# Minibinder design against a Sordariales heme haloperoxidase family protein

The surface covered by the binder was a largely helical stretch of the target, with aromatic and aliphatic side chains interspersed with charged residues and bordered by loops. The target was a heme haloperoxidase family profile domain-containing protein from Sordariales, and the binder was a 63-residue minibinder with three helices. All structures and outcomes here came from computation, and no affinity was measured.

Target sequence: MRTSLLPALAAVSPVLAGFDTWAPPGPYDVRGPCPMLNTLTNHGFFPHDGQDIDRETTENALFDALHVNKTLASFLRADAYHGSVLAFNHTIFEETKSYWTDETVTLKMAADARYYRIKSSQATNPTYQMSELGDAFTYGESAAYVVLFGDKESQTVPRSWVEWLFEKEQLPQHLGWKRPATSFELNDLDKFMALIQNYTQEIEEPSCESRKQRRKPRGPSHFGF

Starting binder: MNELILFAVIAVFIAGFVSIQMDPSEQNLSYEAMFEGLLKSDLTDDEREKTQELLDEVREVMS

The predicted pose of the binder on its target:
Amino acid sequence: MRTSLLPALAAVSPVLAGFDTWAPPGPYDVRGPCPMLNTLTNHGFFPHDGQDIDRETTENALFDALHVNKTLASFLRADAYHGSVLAFNHTIFEETKSYWTDETVTLKMAADARYYRIKSSQATNPTYQMSELGDAFTYGESAAYVVLFGDKESQTVPRSWVEWLFEKEQLPQHLGWKRPATSFELNDLDKFMALIQNYTQEIEEPSCESRKQRRKPRGPSHFGF
Amino acid sequence: MNELILFAVIAVFIAGFVSIQMDPSEQNLSYEAMFEGLLKSDLTDDEREKTQELLDEVREVMS
Repeated sequence: MRTSLLPALAAVSPVLAGFDTWAPPGPYDVRGPCPMLNTLTNHGFFPHDGQDIDRETTENALFDALHVNKTLASFLRADAYHGSVLAFNHTIFEETKSYWTDETVTLKMAADARYYRIKSSQATNPTYQMSELGDAFTYGESAAYVVLFGDKESQTVPRSWVEWLFEKEQLPQHLGWKRPATSFELNDLDKFMALIQNYTQEIEEPSCESRKQRRKPRGPSHFGF
Repeated sequence: MNELILFAVIAVFIAGFVSIQMDPSEQNLSYEAMFEGLLKSDLTDDEREKTQELLDEVREVMS
């Protein structure tokens, strides 16, 4: 069990929702494995007890907090994750962070982190398994912390913002983070997943002049978004 | 529902951050838990059918 008590940087009533509210989960509140959903729940964009979250609540929470298009948001159900016993793995997170080699995290760094984490698991985990679907999800996951949470125009995110989000489960507004001004759309997701895939291909085939005849990158069956 | 839209939503939000701090095997458990939870929610018939297909796919890898 990892529920560390975060310091109460902004001690407010748990019935308030929004950017100015935050409280850690209480003893009967439920959370899950996704730091972003946990963060929004701690802020009260979702019900703070983590329960009874329907489609409309999900759409509103993701739009209000992160400016995510509501049709895109409709399937990220905190109630699908909350209540899980799966826990944050600090050792794995430290390995991922080792690929964020600058104060500014780029899509290339996210692609490196994804690729080498998979290789590390394949080499060290005797029960390693990954579905084609799960493999496809890792591309979107790698893009999202940079361009959905960060800045899709520059395709970067400050490293400190991602570290705070994951480690404190709080929006890092004190570090300069703000709700994105433009909405995150399906076309954005498709574009940035493709960029992660292209960077991954460069790791596998570093000499592009002798390899330029390769016609399409290998990847998950879900490239047709 | 359009299959591309469903996959795009799942790819961005289901595991938007779990692969960053979970081993791939535990990621599959997260995806299974998410799909099981979605099947209990207010899905349309088309969404429910597709969600069941995805759950079956994840379970096949883990079996």

Each variant was compared with the parent, meaning the best design up to that point. Substitutions always refer to the binder.

## 1. A11S+M22F

A11S+M22F ranked level with the parent, and neither substitution was kept. In helix 1, A11 had only grazed target F137, and serine found no steady partner. In the following loop, phenylalanine retained the methionine's contact with target P33 and also reached L86, A87 and F88, while binder Q21 lost a hydrogen bond to the backbone of target N89. Gains and losses may have cancelled, but the substitutions were not tested separately.

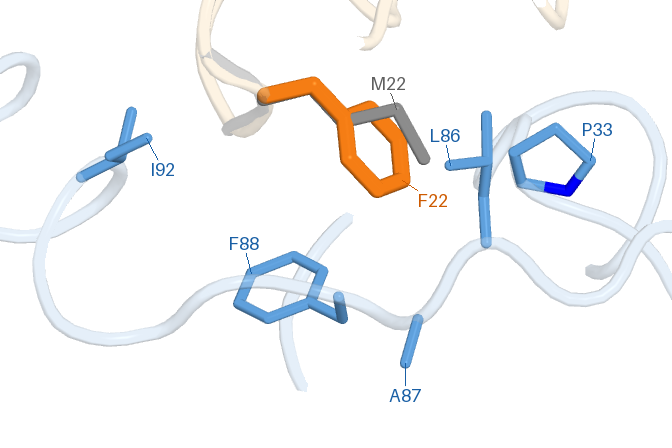
M22F beside target P33, L86, A87, F88 and I92, with the old side chain in gray, the new one in orange and target residues in blue. These views use one predicted model apiece and draw its polar contacts as dashes; the text goes by what most predictions agree on, which may be fewer bonds.

## 2. E47R

Computed binding was essentially unchanged by E47R, so the parent stayed. The helix 3 glutamate had formed a salt bridge with target R55 and rested against F75. Arginine kept only the F75 contact, suggesting that this salt bridge contributed little on balance.

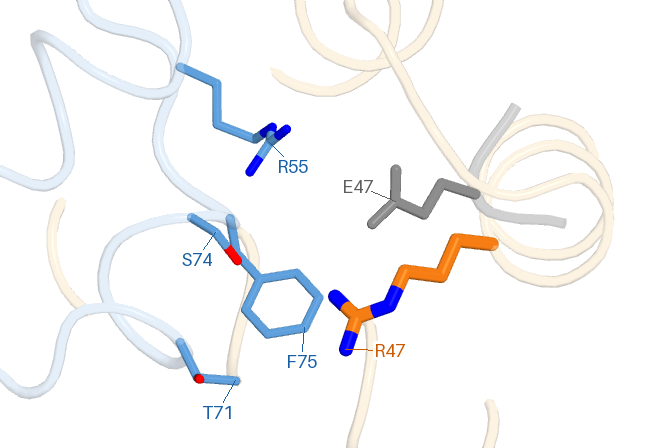
E47R with target R55, T71, S74 and F75.

## 3. A8Y

A8Y made no real difference to the ranking and was dropped. This helix 1 alanine had no steady target contact, and even the much larger tyrosine only brushed target L189, apparently burying little extra surface.

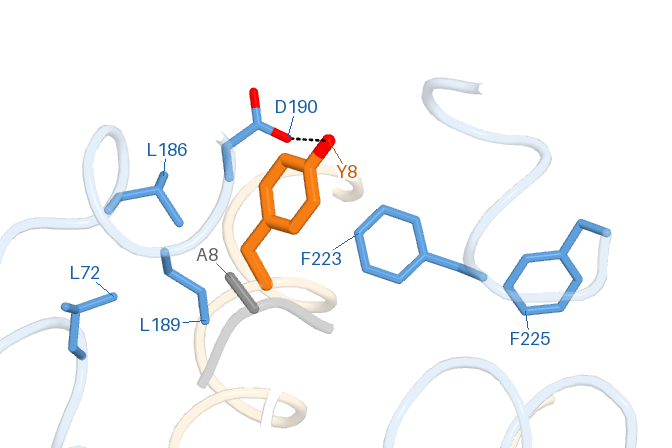
A8Y with target L72, L186, L189 and D190 among the surrounding residues.

## 4. L29F

The L29F variant ranked alongside the parent and did not replace it. Either side chain at this helix 2 position lay against target L86. Elsewhere, helix 1 gained hydrophobic contacts, while binder S25 and N28 lost hydrogen bonds to the target backbone, possibly an even trade.

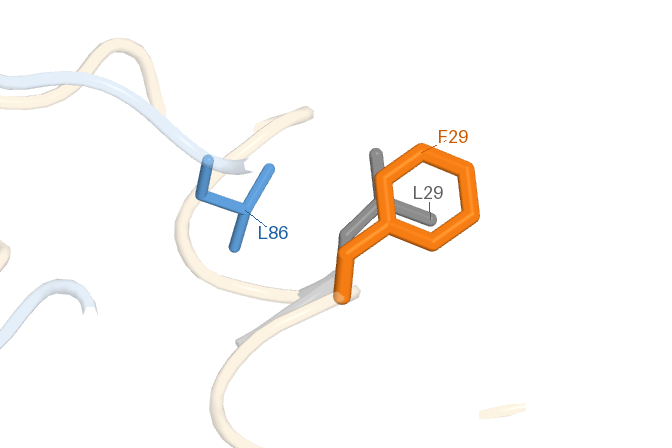
L29F next to target L86.

## 5. L4A

L4A left computed binding about where it was and was not retained. Neither residue, near the start of helix 1, held a steady target contact. Binder D23 and S25 lost hydrogen bonds far from the substitution, without an evident penalty.

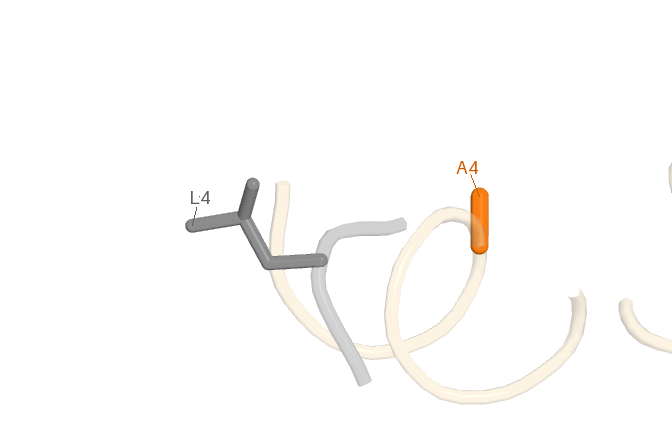
L4A with the old binder superposed on the new pose and no target residue near enough to draw.

## 6. F17M

F17M was predicted neither to stabilize nor to destabilize the complex, and the parent stood. In helix 1, F17 had nestled among target M36, A144, Y145 and F166. Methionine kept M36 and F166 and added C34, but gave up the other two. A flexible hydrophobic side chain seemed an adequate stand-in for the ring.

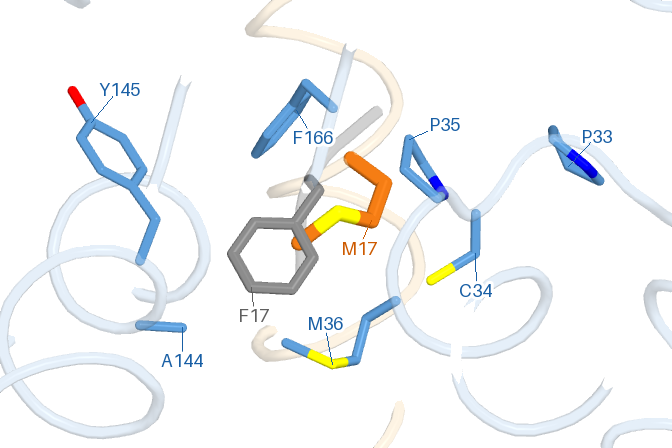
F17M among target C34, M36, A144, Y145 and F166.

## 7. D42W

D42W ranked far worse and was rejected. In the loop between helices 2 and 3, the backbone of D42 had hydrogen-bonded to target R55. The tryptophan variant could not be placed on the target with confidence, so its contacts could not be interpreted. The bulky ring may have been incompatible with the loop's shape or its approach to the target.

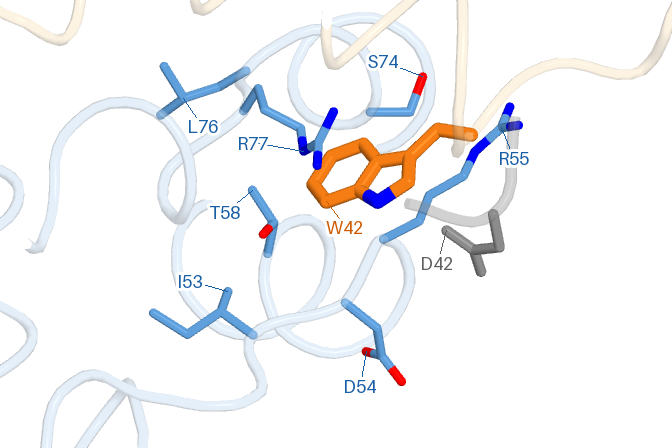
D42W with target D54, R55, L76 and R77 among the residues shown.

## 8. D42S

With D42S the ranking held steady, and the parent remained. Serine preserved the backbone hydrogen bond to target R55, although binder D23 lost its hydrogen bonds to target S121 and N125. Since the negative charge was dispensable, the tryptophan result more likely reflected bulk or hydrophobicity.

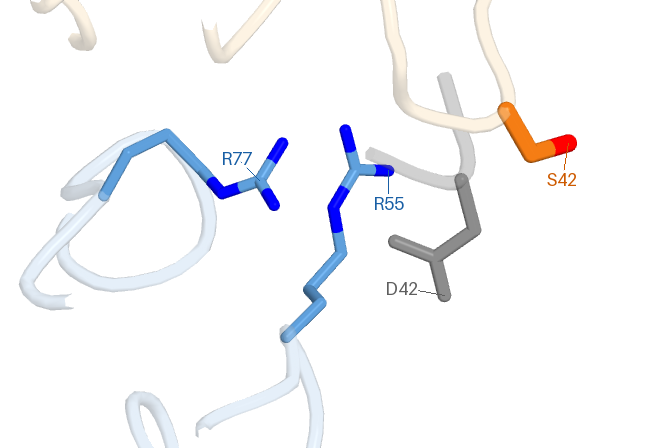
D42S beside target R55 and R77.

## 9. S30T

S30T had no appreciable effect on computed binding and was set aside. The helix 2 serine had skimmed target P33, Y81 and L86, and threonine stayed just as loosely near P33 and L86. Its extra methyl group apparently found little to fill.

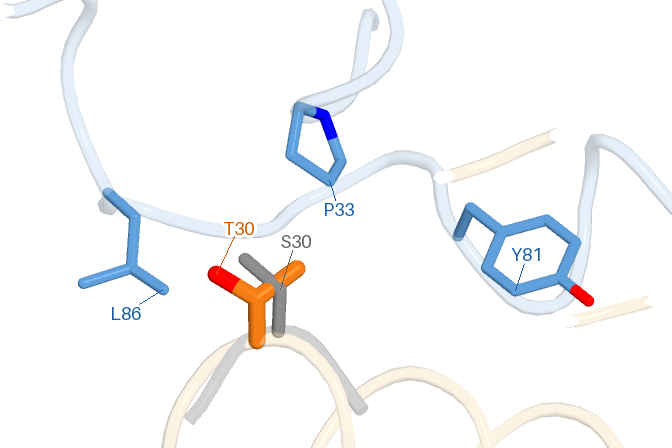
S30T near target P33, Y81 and L86.

## 10. F7I

F7I ranked about the same as the parent and was not adopted. The helix 1 phenylalanine had lacked a steady partner, whereas isoleucine leaned on target F75. Binder D42 also gained a salt bridge with target R55. The contacts did not explain why these additions brought no benefit.

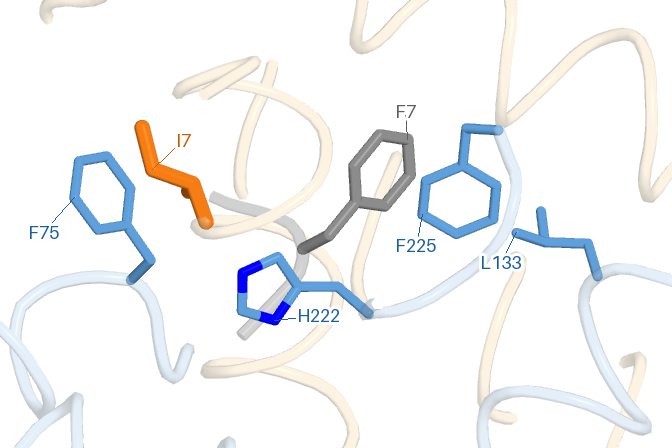
F7I with target F75, L133, H222 and F225.

## 11. V12R

Computed binding went up with V12R, which became the new parent. Valine at this helix 1 position had made no steady target contact. Arginine lay against target F137 and formed a salt bridge with E141, its long side chain plausibly suiting a site with an aromatic ring beside an acid. Binder I5, A8 and V9 gained contacts too, while binder Y31 lost its hydrogen bond to target E141 and binder N28 lost one to the target Q129 backbone.

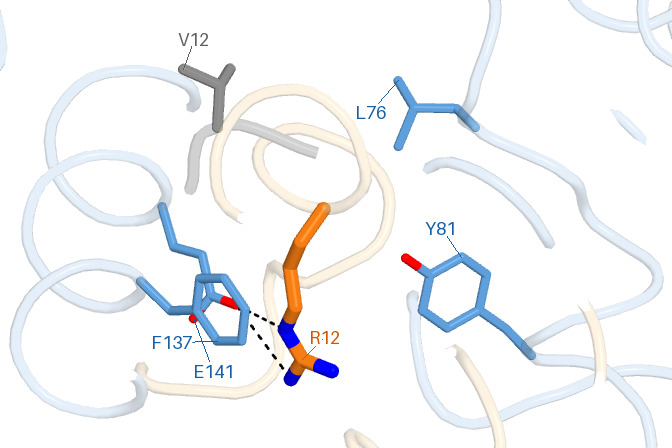
V12R with target L76, Y81, F137 and E141, the old binder superposed on the new pose.

## 12. S19D+P24Y

S19D+P24Y ranked higher, and both substitutions joined V12R in the parent. Late in helix 1, S19 had hydrogen-bonded to target E141. Aspartate instead formed a salt bridge and a backbone hydrogen bond with target R117, despite sitting close to the like charge of E141.

At the start of helix 2, P24 had touched target S121, Y128 and M130. Tyrosine settled against target R117, I118 and T138 and hydrogen-bonded to R117. Engaging this arginine may have outweighed the hydrogen bonds lost by binder D23, but neither substitution could be credited alone.

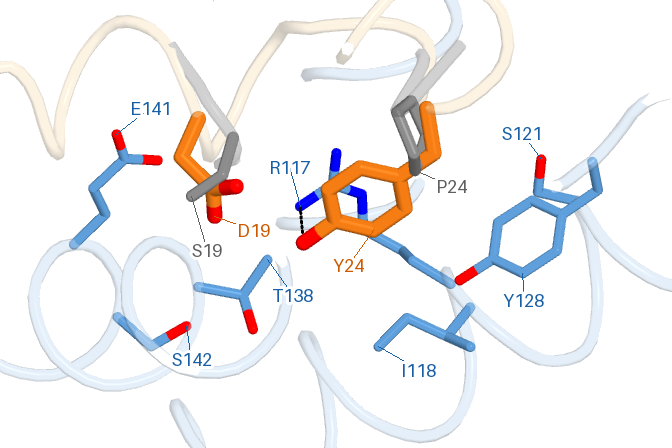
S19D+P24Y with target R117, I118, S121, Y128, T138 and E141.

## 13. A8G

A8G was predicted to stabilize the complex and was carried forward. In the parent, A8 now rested on target F137, which glycine scarcely reached. Binder D23 and S25 gained hydrogen bonds to target S121, and binder I14 exchanged target L62 and L148 for L37.

Glycine usually weakens a helix, and the local contacts did not explain the gain. Removing the methyl group may have let the binder settle differently. Tyrosine had been neutral here, but that was in an earlier parent, where position 8 had no steady contact.

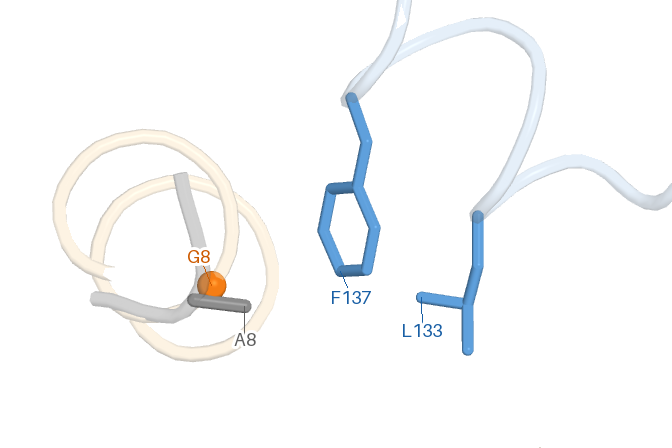
A8G beside target L133 and F137.

## 14. A11V

The ranking barely moved with A11V, so alanine was kept. In helix 1, it had made glancing contact with target F75, L76 and Y81. Valine met F75 more fully, but the added hydrophobic contact seemed to matter little.

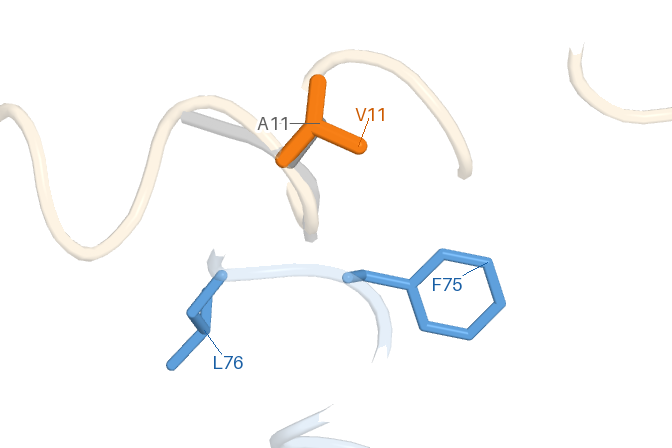
A11V next to target F75 and L76.

## 15. G16F

G16F sent computed binding sharply down and was discarded. This helix 1 glycine had lightly touched target E141 and A144, whereas phenylalanine lay against M36 and L148. Binder I20 lost target F93 and W100, and binder V9 lost target L189. The ring probably lacked room in the glycine's place and displaced the helix, costing more than it gained.

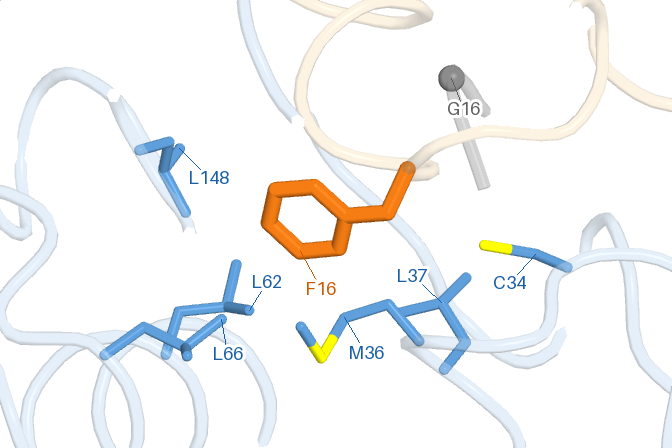
G16F with target C34, M36, L37, L62, L66 and L148, the old binder superposed on the new pose.

## 16. Y31D

Y31D ranked lower, leaving the parent in place. The helix 2 tyrosine had covered target G134 and F137. Aspartate retained the F137 contact but brought a negative charge near target E141. Repulsion and the loss of the ring probably both contributed, with no new salt bridge to compensate as at binder position 19.

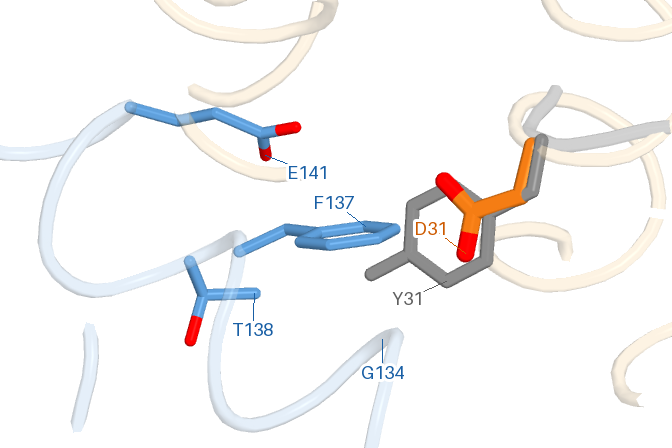
Y31D with target G134, F137, T138 and E141.

## Final design

The best design carried A8G+V12R+S19D+P24Y. It ranked far better than the start, and its interface was predicted with confidence.

Final binder: MNELILFGVIARFIAGFVDIQMDYSEQNLSYEAMFEGLLKSDLTDDEREKTQELLDEVREVMS

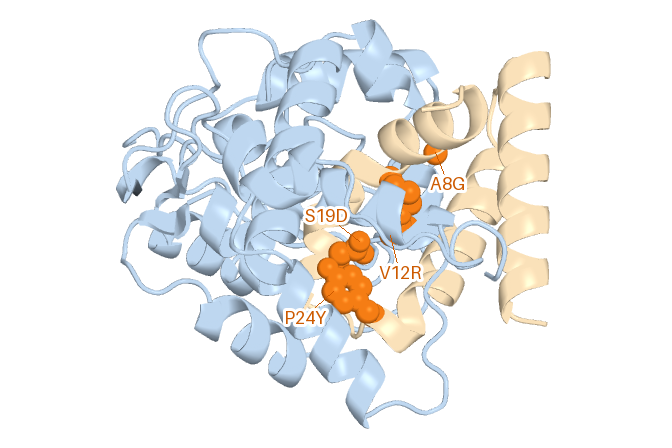
The final complex, with the target in pale blue, the binder in pale orange and side chains differing from the start as orange spheres.

## What the predictions favored at this target

Helix 1 carried much of the modelled interface. Binder V9, I10, F13, I14, F17 and I20 supplied hydrophobic side chains to a surface including target M36, F75, Y145, L148, F166 and L189. Of these positions only 17 was varied, and it accepted methionine.

The predictions favored arginine at binder position 12, pairing with target E141, and the Y31 ring over target G134 and F137. They also favored binder D19 and Y24 together at target R117, although the final model kept their hydrogen bonds without the D19 salt bridge. Glycine was preferred to alanine at binder position 8 once those residues were present.

The substitutions to avoid were a bulky ring in place of binder G16, tryptophan in the loop at position 42, where aspartate or serine sufficed, and aspartate at position 31 near target E141. Larger side chains at binder positions 11, 29 and 30 offered no predicted advantage.